# Reshaping a minibinder against quinol monooxygenase YgiN

The target was quinol monooxygenase YgiN from Flavobacteriaceae.

Target sequence: MKKTIIAHFNVKEAKTTAFLKITKALVKDSNTEIGCITYRFFKEIDRENNYVIYEKYDNESAIEIHNNSKHFQRFIEAVPALLTKEPIIEIF

Starting binder: DKEERYERLAEIYEIVRKEESEEELEEAFDIFEELMEENGMSESAREFVKNIRNSKGNFRERKLALLLLLLSMMAALTPGGRIVFKFKND

Computed backbone of the complex, before any changes:
């Protein structure tokens, strides 16, 4: 069953360059995964420092592959210091 | 088994989300690491959790890393339909 994830991040203004760098690497590597249909990264125009990652997967196994990947783990390790608050995660 | 894993992760997620102290967070890590061992999670996955736990990050950074990991694991196990996870930041 296909799964869609939308993640919303608010980033410390001084950390924007670091966030963009690590997240662009995540996006590039995630799009190489078997079963990852889409992995896209957006800036929210009308909200300061707000970013969105849109992810779509073929099934649960594809998400498990993503969760165990080194690029995802590097993101999880780096990003908490860059955020103003906890992200909002929507799953469909 | 899949439903049981989801329910156990959701329980840990709610515990971590409400934590306000270092001691409470360390207890959540204990519970989560035990869950990973019981379910035969890979050595790589367990090593990653230990890296988060022992990182130089402060309380909020380590808490947030754990929350993100829990949400990602729950996303893999979520039943069909729309589910929204929100953190209250008040």
């Amino acid at each position: 069953m296909k799964k869609t994830i939308i993640a919303h991040f608010n980033v410390k203004e001084a950390k924007t360059t670091a966030f963009l760098k690590i997240t662009k690497a995540l996006v590039k590597d995630s799009n190489t995964e078997i079963g990852c249909i889409t992995y896209r990264f957006f800036k929210e125009i009308d909200r300061e420092n707000n970013y969105v990652i849109y992810e779509k997967y073929d099934n649960e196994s594809a998400i498990e592959i993503h969760n165990n990947s080194k690029h995802f783990q590097r993101f999880i390790e780096a990003v908490p210091a860059l955020l103003t608050k906890e992200p909002i995660i929507e799953i469909f | 088994d899949k439903e049981e894993r989801y329910e156990r992760l959701a329980e840990i997620y709610e515990i971590v989300r409400k934590e306000e102290s270092e001691e409470e967070l360390e207890e959540a890590f204990d519970i989560f690491e035990e869950l990973m061992e019981e379910n035969g999670m890979s050595e790589s996955a367990r090593e990653f959790v230990k890296n988060i736990r022992n990182s130089k990050g402060n309380f909020r950074e380590r808490k947030l890393a754990l929350l993100l990991l829990l949400l990602s694991m729950m996303a893999a196990l979520t039943p069909g339909g729309r589910i929204v996870f929100k953190f209250k930041n008040d």

All structures and outcomes here are computed predictions, untested by experiment.

## The fourth helix and the loop beyond it

The first step made p.Leu77Met and p.Arg82Lys in the binder. Leu77, in the fourth helix, had no steady partner, while Arg82, in the following loop, rested on the target's Phe92. The predicted effect on binding was a probable wash, and the starting design remained the current lead. Met77 only grazed the target's Glu60, and Lys82 made no lasting contact, suggesting that the arginine's packing contributed little.

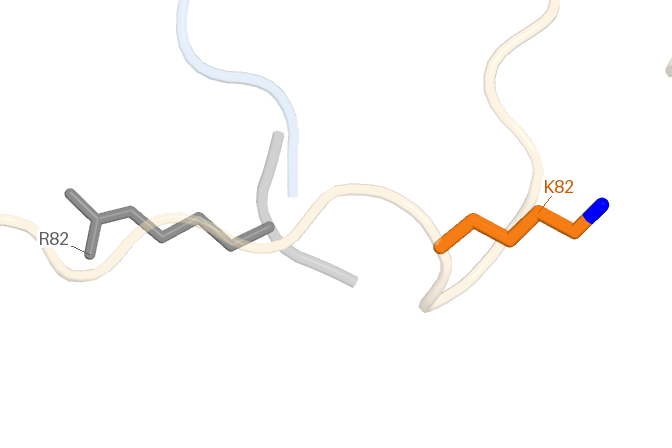
The p.Arg82Lys site, with the old binder laid onto the new pose, the old side chain gray and the new one orange; target residues, blue in close-ups, are too distant to appear. These views use one predicted model apiece and draw its polar contacts as dashes; the description keeps to bonds found in a majority of the models.

Next came p.Leu77Glu and p.Pro79Glu, replacing the same unengaged leucine and a proline that brushed the target's Lys3. Once these were made, the binder was expected to grip more loosely than the current lead. Glu77 sat near the target's Glu64 and Glu79 near its Glu60, so repulsion between negative charges was a likely cause.

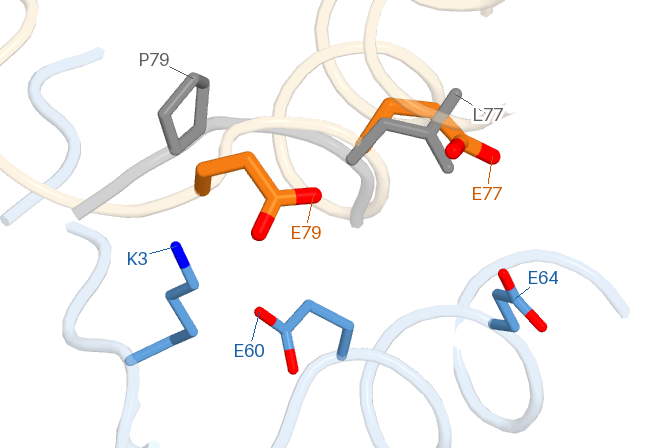
The p.Pro79Glu and p.Leu77Glu sites beside the target's Lys3, Glu60 and Glu64.

The replacements p.Leu64Ala and p.Phe85Gln followed. Leu64 lay against the target's Pro80, Glu86 and Pro87, while Phe85 shared a backbone hydrogen bond with its Ile89 and touched its Ile91. This variant's modelled grip was looser than before. It could not be placed reliably on the target, so the loss of nonpolar packing is only a possible explanation.

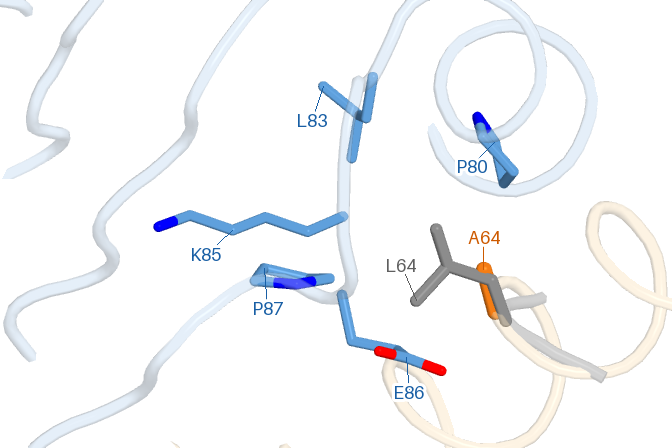
The p.Leu64Ala site with the target's Pro80, Leu83, Lys85, Glu86 and Pro87.

Another step combined p.Leu67Trp and p.Leu77Lys. Leu67 skimmed the target's Glu86, and Leu77 had no regular contact. With this pair, predicted binding suffered. Trp67 reached the target's Pro87 and Lys77 formed a salt bridge with its Glu64, but the binder's Phe87 lost its own contact with that proline. The bulky tryptophan may have displaced a useful neighbour, a reminder that new contacts can come at a price.

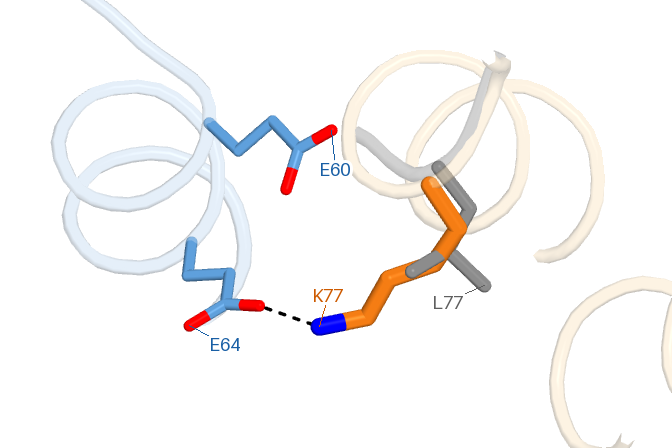
The p.Leu77Lys site with the target's Glu60 and Glu64.

Then came p.Glu61Met and p.Pro79Gly. Glu61 leaned on the target's Pro80 and Ala81, and Pro79 lightly touched its Lys3. The variant was predicted to be a far weaker binder than the current lead. No dependable bound arrangement emerged to show why, though exchanging rigid proline for flexible glycine could have slackened the loop.

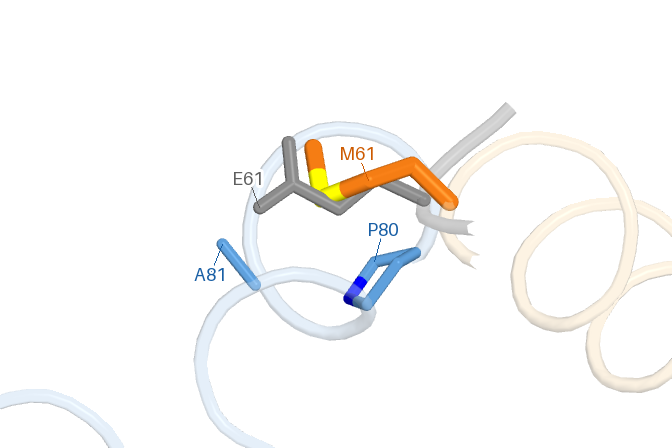
The p.Glu61Met site with the target's Pro80 and Ala81.

## Around the target's Asn67 and Asn68

The next pair was p.Phe48Leu and p.Ser72Asp. Phe48, in the binder's third helix, covered the target's Gln73, Ile76 and Glu77. Ser72 made a backbone hydrogen bond to the target's Asn67 and nestled against its Phe72. For this pair, computed binding was far lower. The binder's position was too uncertain to read contacts from, but removing an aromatic ring and burying a charge are both plausible costs.

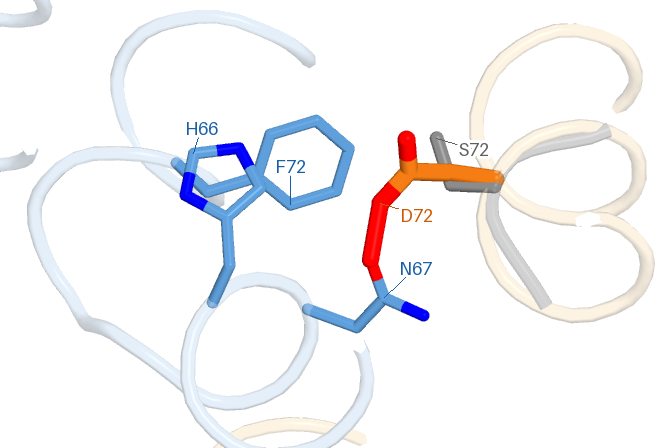
The p.Ser72Asp site with the target's His66, Asn67 and Phe72.

Still on the starting design, p.Ser44Asn was paired with p.Ile83Val. Ser44, in the third helix, had no stable contact, and Ile83 was hydrogen bonded, backbone to backbone, with the target's Ile91. The prediction was a probable improvement in binding, and this variant became the current lead. Asn44 hydrogen bonded to the backbone and side chain of the target's Asn68, and Val83 kept the backbone pairing, although the binder's Phe87 left the target's Pro87. Asparagine's longer reach may explain the gain, but neither replacement was tried alone.

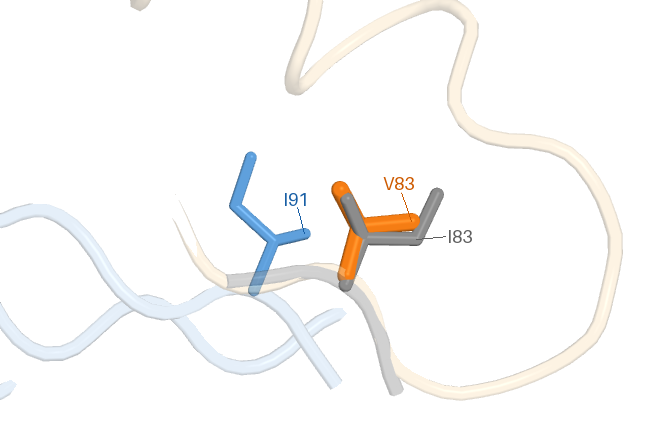
The p.Ile83Val site with the target's Ile91.

## The target-facing side of the fourth helix

The following step introduced p.Ala65Leu and p.Ala75Ile. Ala65 just reached the target's Ile76 and Pro80, while Ala75 sat against its Ile5 and Ile91. With both in place, the binder was predicted to hold on far more loosely than the current lead. Both larger side chains made more contact, with Ile75 adding the target's Ile63 and Ile89. However, the binder's Phe48 lost the target's Ile76, its Ala76 lost the target's Ile63, and its Asn44 lost the bond to the target's backbone. The added bulk probably shifted the binder out of its close fit.

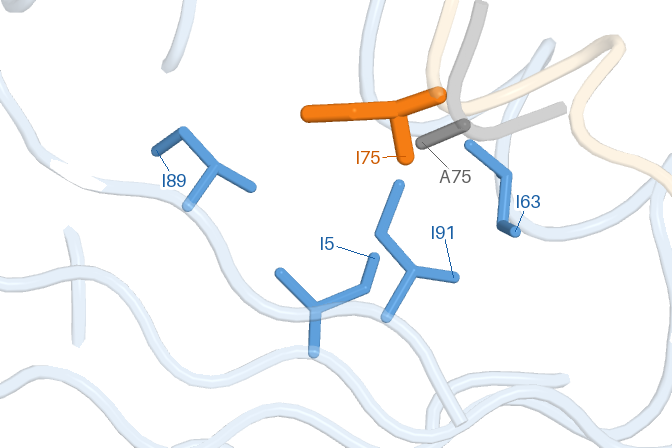
The p.Ala75Ile site among the target's Ile5, Ile63, Ile89 and Ile91.

Next were p.Ala76Phe and p.Val84Ser, at residues that touched the target's Ile63 and Glu90, respectively. The variant's predicted grip was far looser than before. Phe76 lay against the target's Glu60 and Glu64 instead of Ile63, Ser84 made only glancing contacts, and Asn44 again lost its bond to the target's backbone. The ring may have been too large for the alanine's niche, and fresh packing by the binder's Ile52 and Leu69 apparently did not compensate.

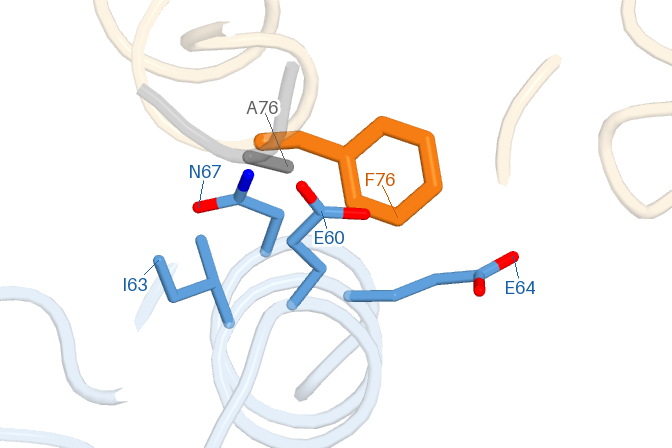
The p.Ala76Phe site with the target's Glu60, Ile63, Glu64 and Asn67.

The step after that made p.Leu64Gly and p.Phe87Leu. In the current lead, Leu64 met the target's Pro80, Leu83 and Glu86, and Phe87 met its Lys85, Glu86 and Ile88. Here, modelled binding suffered badly. Gly64 kept only a faint touch on the target's Pro80, as did Leu87 on its Ile88. Glycine removes packing and tends to destabilize helices, and the result echoed the earlier alanine at position 64, although both came with a second replacement.

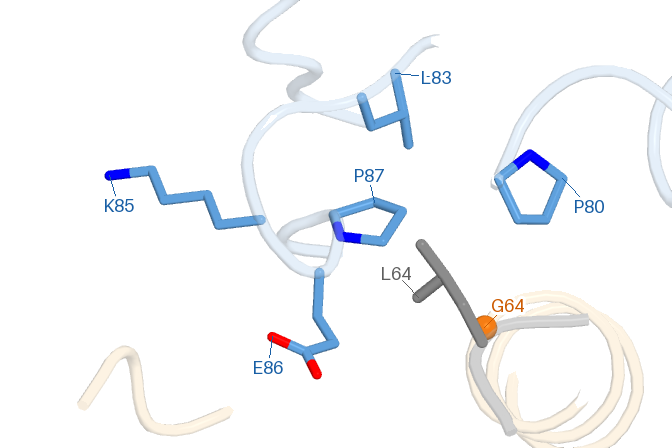
The p.Leu64Gly site with the target's Pro80, Leu83, Lys85, Glu86 and Pro87.

## The target's C-terminal strand and the loop before it

Then p.Arg17Gly was combined with p.Phe85Asn. Arg17, in the binder's first helix, grazed the target's Glu86. Phe85 paired with the backbone of the target's Ile89 and rested on both Ile89 and Ile91. In predicted binding, the variant was about the same as the current lead, and it was not kept. Asn85 only brushed the target from Glu86 to Ile89, and Ala75 lost the target's Ile5. Phe85 thus seemed less important than its contacts implied.

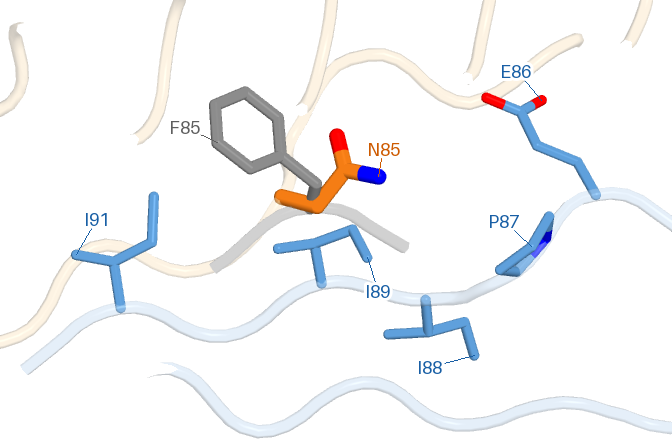
The p.Phe85Asn site with the target's Glu86, Pro87, Ile88, Ile89 and Ile91.

Arginines arrived with p.Glu61Arg and p.Val84Arg. Glu61 had been lying against the target's Pro80 and Ala81, and Val84 against its Glu90. For these replacements, expected binding was lower. Arg84 gained a salt bridge to the target's Glu90 and contact with its Ile88, but Arg61 lost the target's Pro80 and Leu64 lost the target's Leu83. A poorer fit around position 61 may have outweighed the new charge pair.

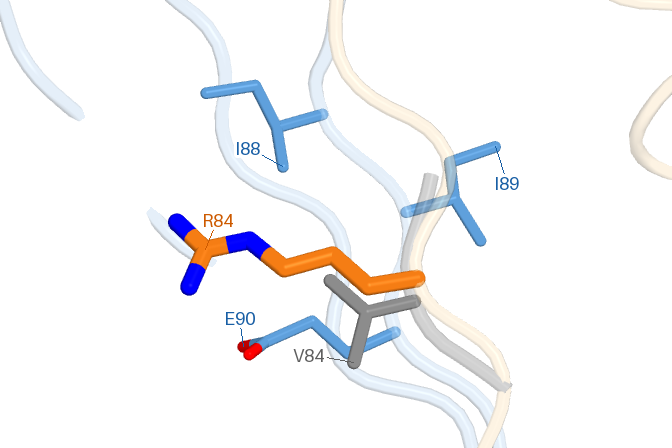
The p.Val84Arg site with the target's Ile88, Ile89 and Glu90.

The next step made p.Arg60Thr and p.Phe85Leu. Arg60 hydrogen bonded to the backbone of the target's Leu83, despite lying near its positively charged Lys12, and Phe85 lay along the target's Ile89 and Ile91. The forecast for binding was a probable impairment. Thr60 had no steady contact, whereas Leu85 preserved the backbone bond and the packing against the target's Ile91. Since position 85 had already tolerated asparagine, losing the arginine's hydrogen bond was the likelier cause.

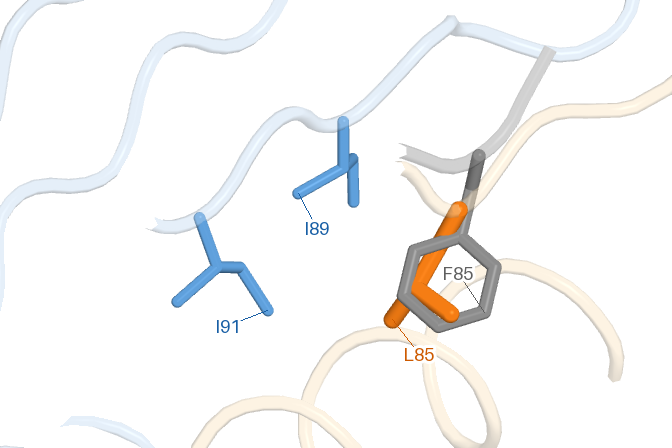
The p.Phe85Leu site with the target's Ile89 and Ile91.

## The third helix and its neighbours

The binder then received p.Arg17Lys and p.Ala45Leu. Both old residues made only marginal contact, Arg17 with the target's Glu86 and Ala45 with its Asn68. Once these were made, the binder was expected to grip more tightly, and both were carried into the current lead. Leu45 settled against the target's Asn67 and Asn68, the binder's Ser72 gained a hydrogen bond to that Asn67, and Lys17 had no steady partner. The leucine plausibly filled spare room, though its effect was not isolated.

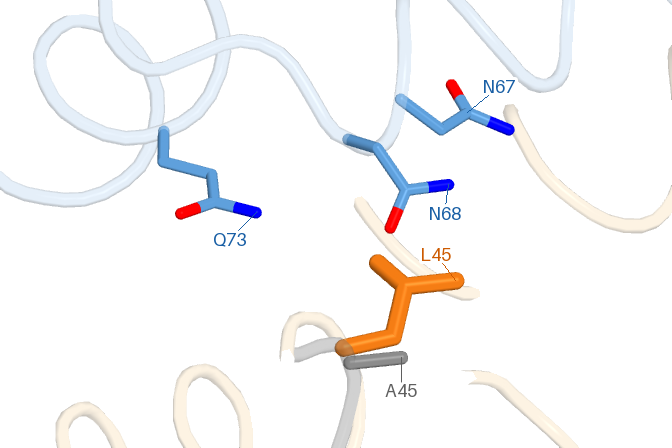
The p.Ala45Leu site with the target's Asn67, Asn68 and Gln73.

After that came p.Met73Asn and p.Arg82Pro. Met73 skimmed the target's Asn67, and Arg82 rested on its Phe92. This variant's computed grip was looser than before. The new residues kept those contacts, but the binder's Asn44 lost a hydrogen bond to the target's Asn68, while Leu45 lost its packing and Ser72 a hydrogen bond at the target's Asn67. The harm therefore appeared to be indirect.

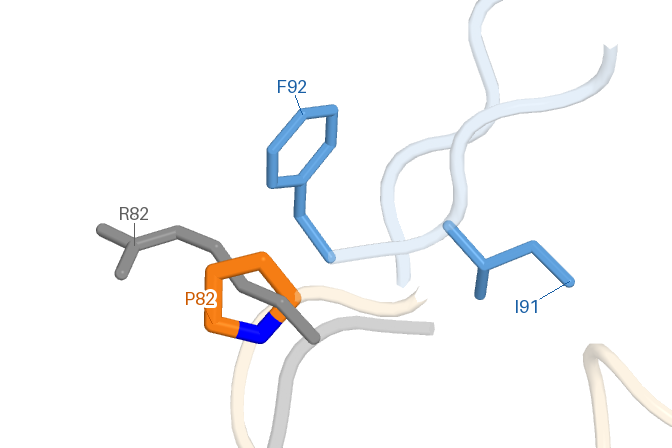
The p.Arg82Pro site with the target's Ile91 and Phe92.

Both p.Phe48Tyr and p.Ile52Val fell within the third helix. Phe48 spanned the target's Gln73, Ile76 and Glu77, and Ile52 lightly touched the same Ile76. With these replacements, predicted binding suffered severely. There was no trustworthy model of the complex to explain it. Tyrosine's extra hydroxyl might not fit at a snug site, or the smaller valine might give the helix less support.

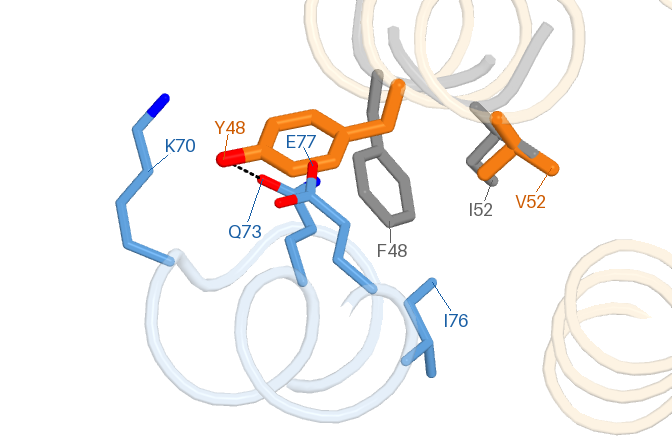
The p.Phe48Tyr and p.Ile52Val sites with the target's Lys70, Gln73, Ile76 and Glu77.

## The patch near the target's Phe75 and the binder's tail

The next step paired p.Leu68Met with p.Phe85Leu. Leu68 touched the target's Ile76 and Pro87, while Phe85 bonded to its Ile89 backbone and leaned on its Ile91. The variant was predicted to bind about as well as the current lead, which stayed unchanged. Met68 additionally reached the target's Phe75, Val79 and Pro80, and Leu85 kept the phenylalanine's contacts, while Leu45 lost the target's Asn67. The contacts do not clearly explain why broader packing brought no gain.

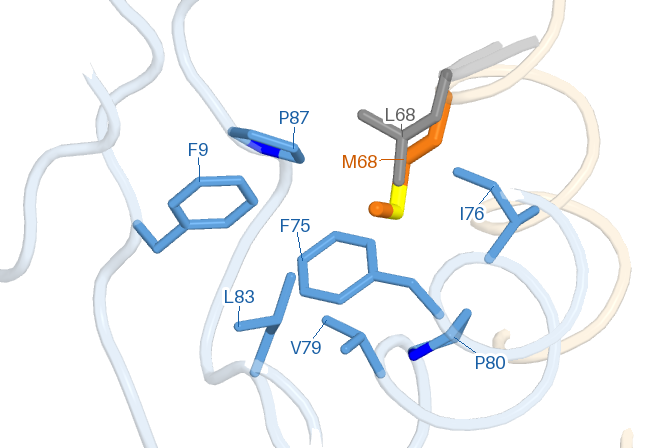
The p.Leu68Met site with nearby target residues, including Phe75, Ile76, Val79, Pro80 and Pro87.

Then p.Leu68Met was tried with p.Phe87Arg. Leu68 again started against the target's Ile76 and Pro87, and Phe87 against its Glu86. For this combination, predicted binding was higher, and it became the current lead. Met68 added the target's Phe75, Arg87 made no steady contact, and Leu45 again lost the target's Asn67. Meanwhile Lys17 formed a salt bridge with the target's Glu86, and Arg60 gained hydrogen bonds to its backbone at Pro80 and Leu83. Removing the ring may have opened that glutamate to the lysine, but the credit belongs to the pair.

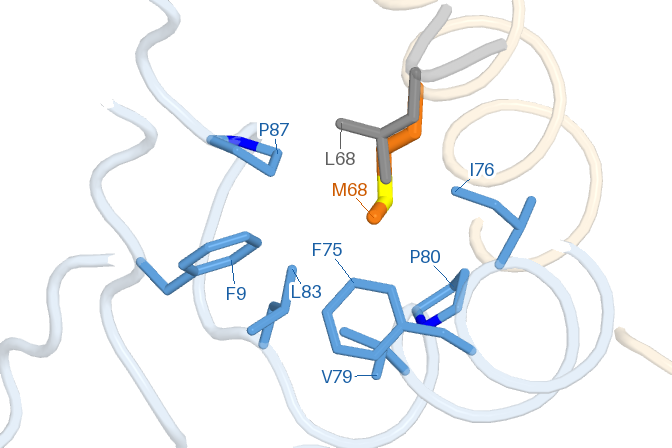
The p.Leu68Met site with surrounding target residues, including Phe9, Phe75, Ile76, Leu83 and Pro87.

In the binder's tail, p.Thr78Phe was combined with p.Val83Phe. Thr78 made a backbone hydrogen bond to the target's Lys3 and touched its Ile91, and Val83 lay against its Phe92. The modelled result was a probable wash, so neither was kept. Phe78 reproduced the threonine's contacts, while Phe83 traded its packing for a backbone bond with the target's Ile91. Backbone bonds need no particular side chain, which may account for the tolerance.

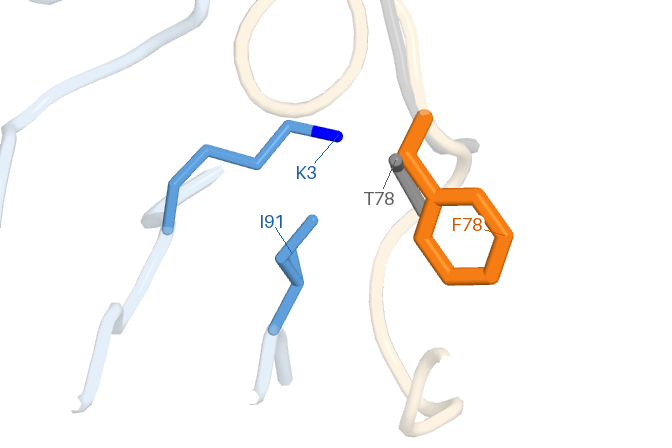
The p.Thr78Phe site with the target's Lys3 and Ile91.

## The whole interface

The best design carried p.Arg17Lys, p.Ser44Asn, p.Ala45Leu, p.Leu68Met, p.Ile83Val and p.Phe87Arg. It was predicted to bind far better than the starting design, with a confidently modelled interface.

Final binder: DKEERYERLAEIYEIVKKEESEEELEEAFDIFEELMEENGMSENLREFVKNIRNSKGNFRERKLALLMLLLSMMAALTPGGRVVFKRKND

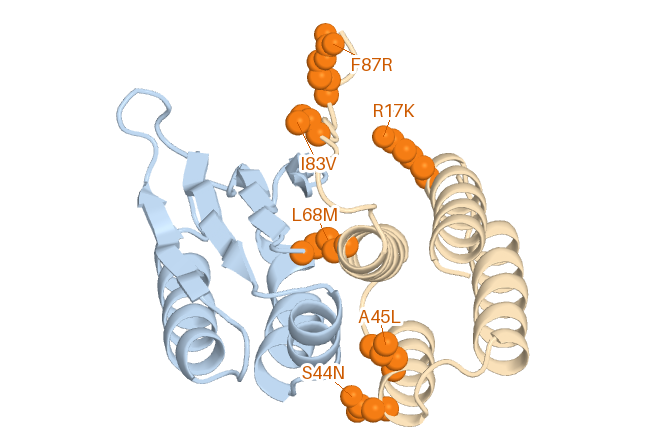
The whole final complex, with the target pale blue, the binder pale orange and side chains that differ from the start as orange spheres.

Because replacements came in pairs, preferences at single positions remain inferences. The predictions favor a nonpolar centre on the binder: phenylalanine at 48 against the target's Ile76, leucine at 64 against its Pro80, and methionine or leucine at 68 between its Ile76 and Pro87. Where the fourth helix lies close to the target, they favor keeping the binder's small Ala65, Ser72, Ala75 and Ala76.

Around that centre, they favor the binder's Asn44 and Leu45 beside the target's Asn68, Lys17 within reach of the target's Glu86, Arg60 bonding to the target's backbone, and Glu61 resting on its Pro80 and Ala81. Tail positions 78, 83 and 85 appear more forgiving.

The models argue against shrinking the binder's Arg60 or Leu64, altering its Phe48, crowding its small fourth-helix residues, or placing acidic side chains opposite the target's Glu60 and Glu64. Added bulk and new salt bridges are favored only when the rest of the interface still fits around them.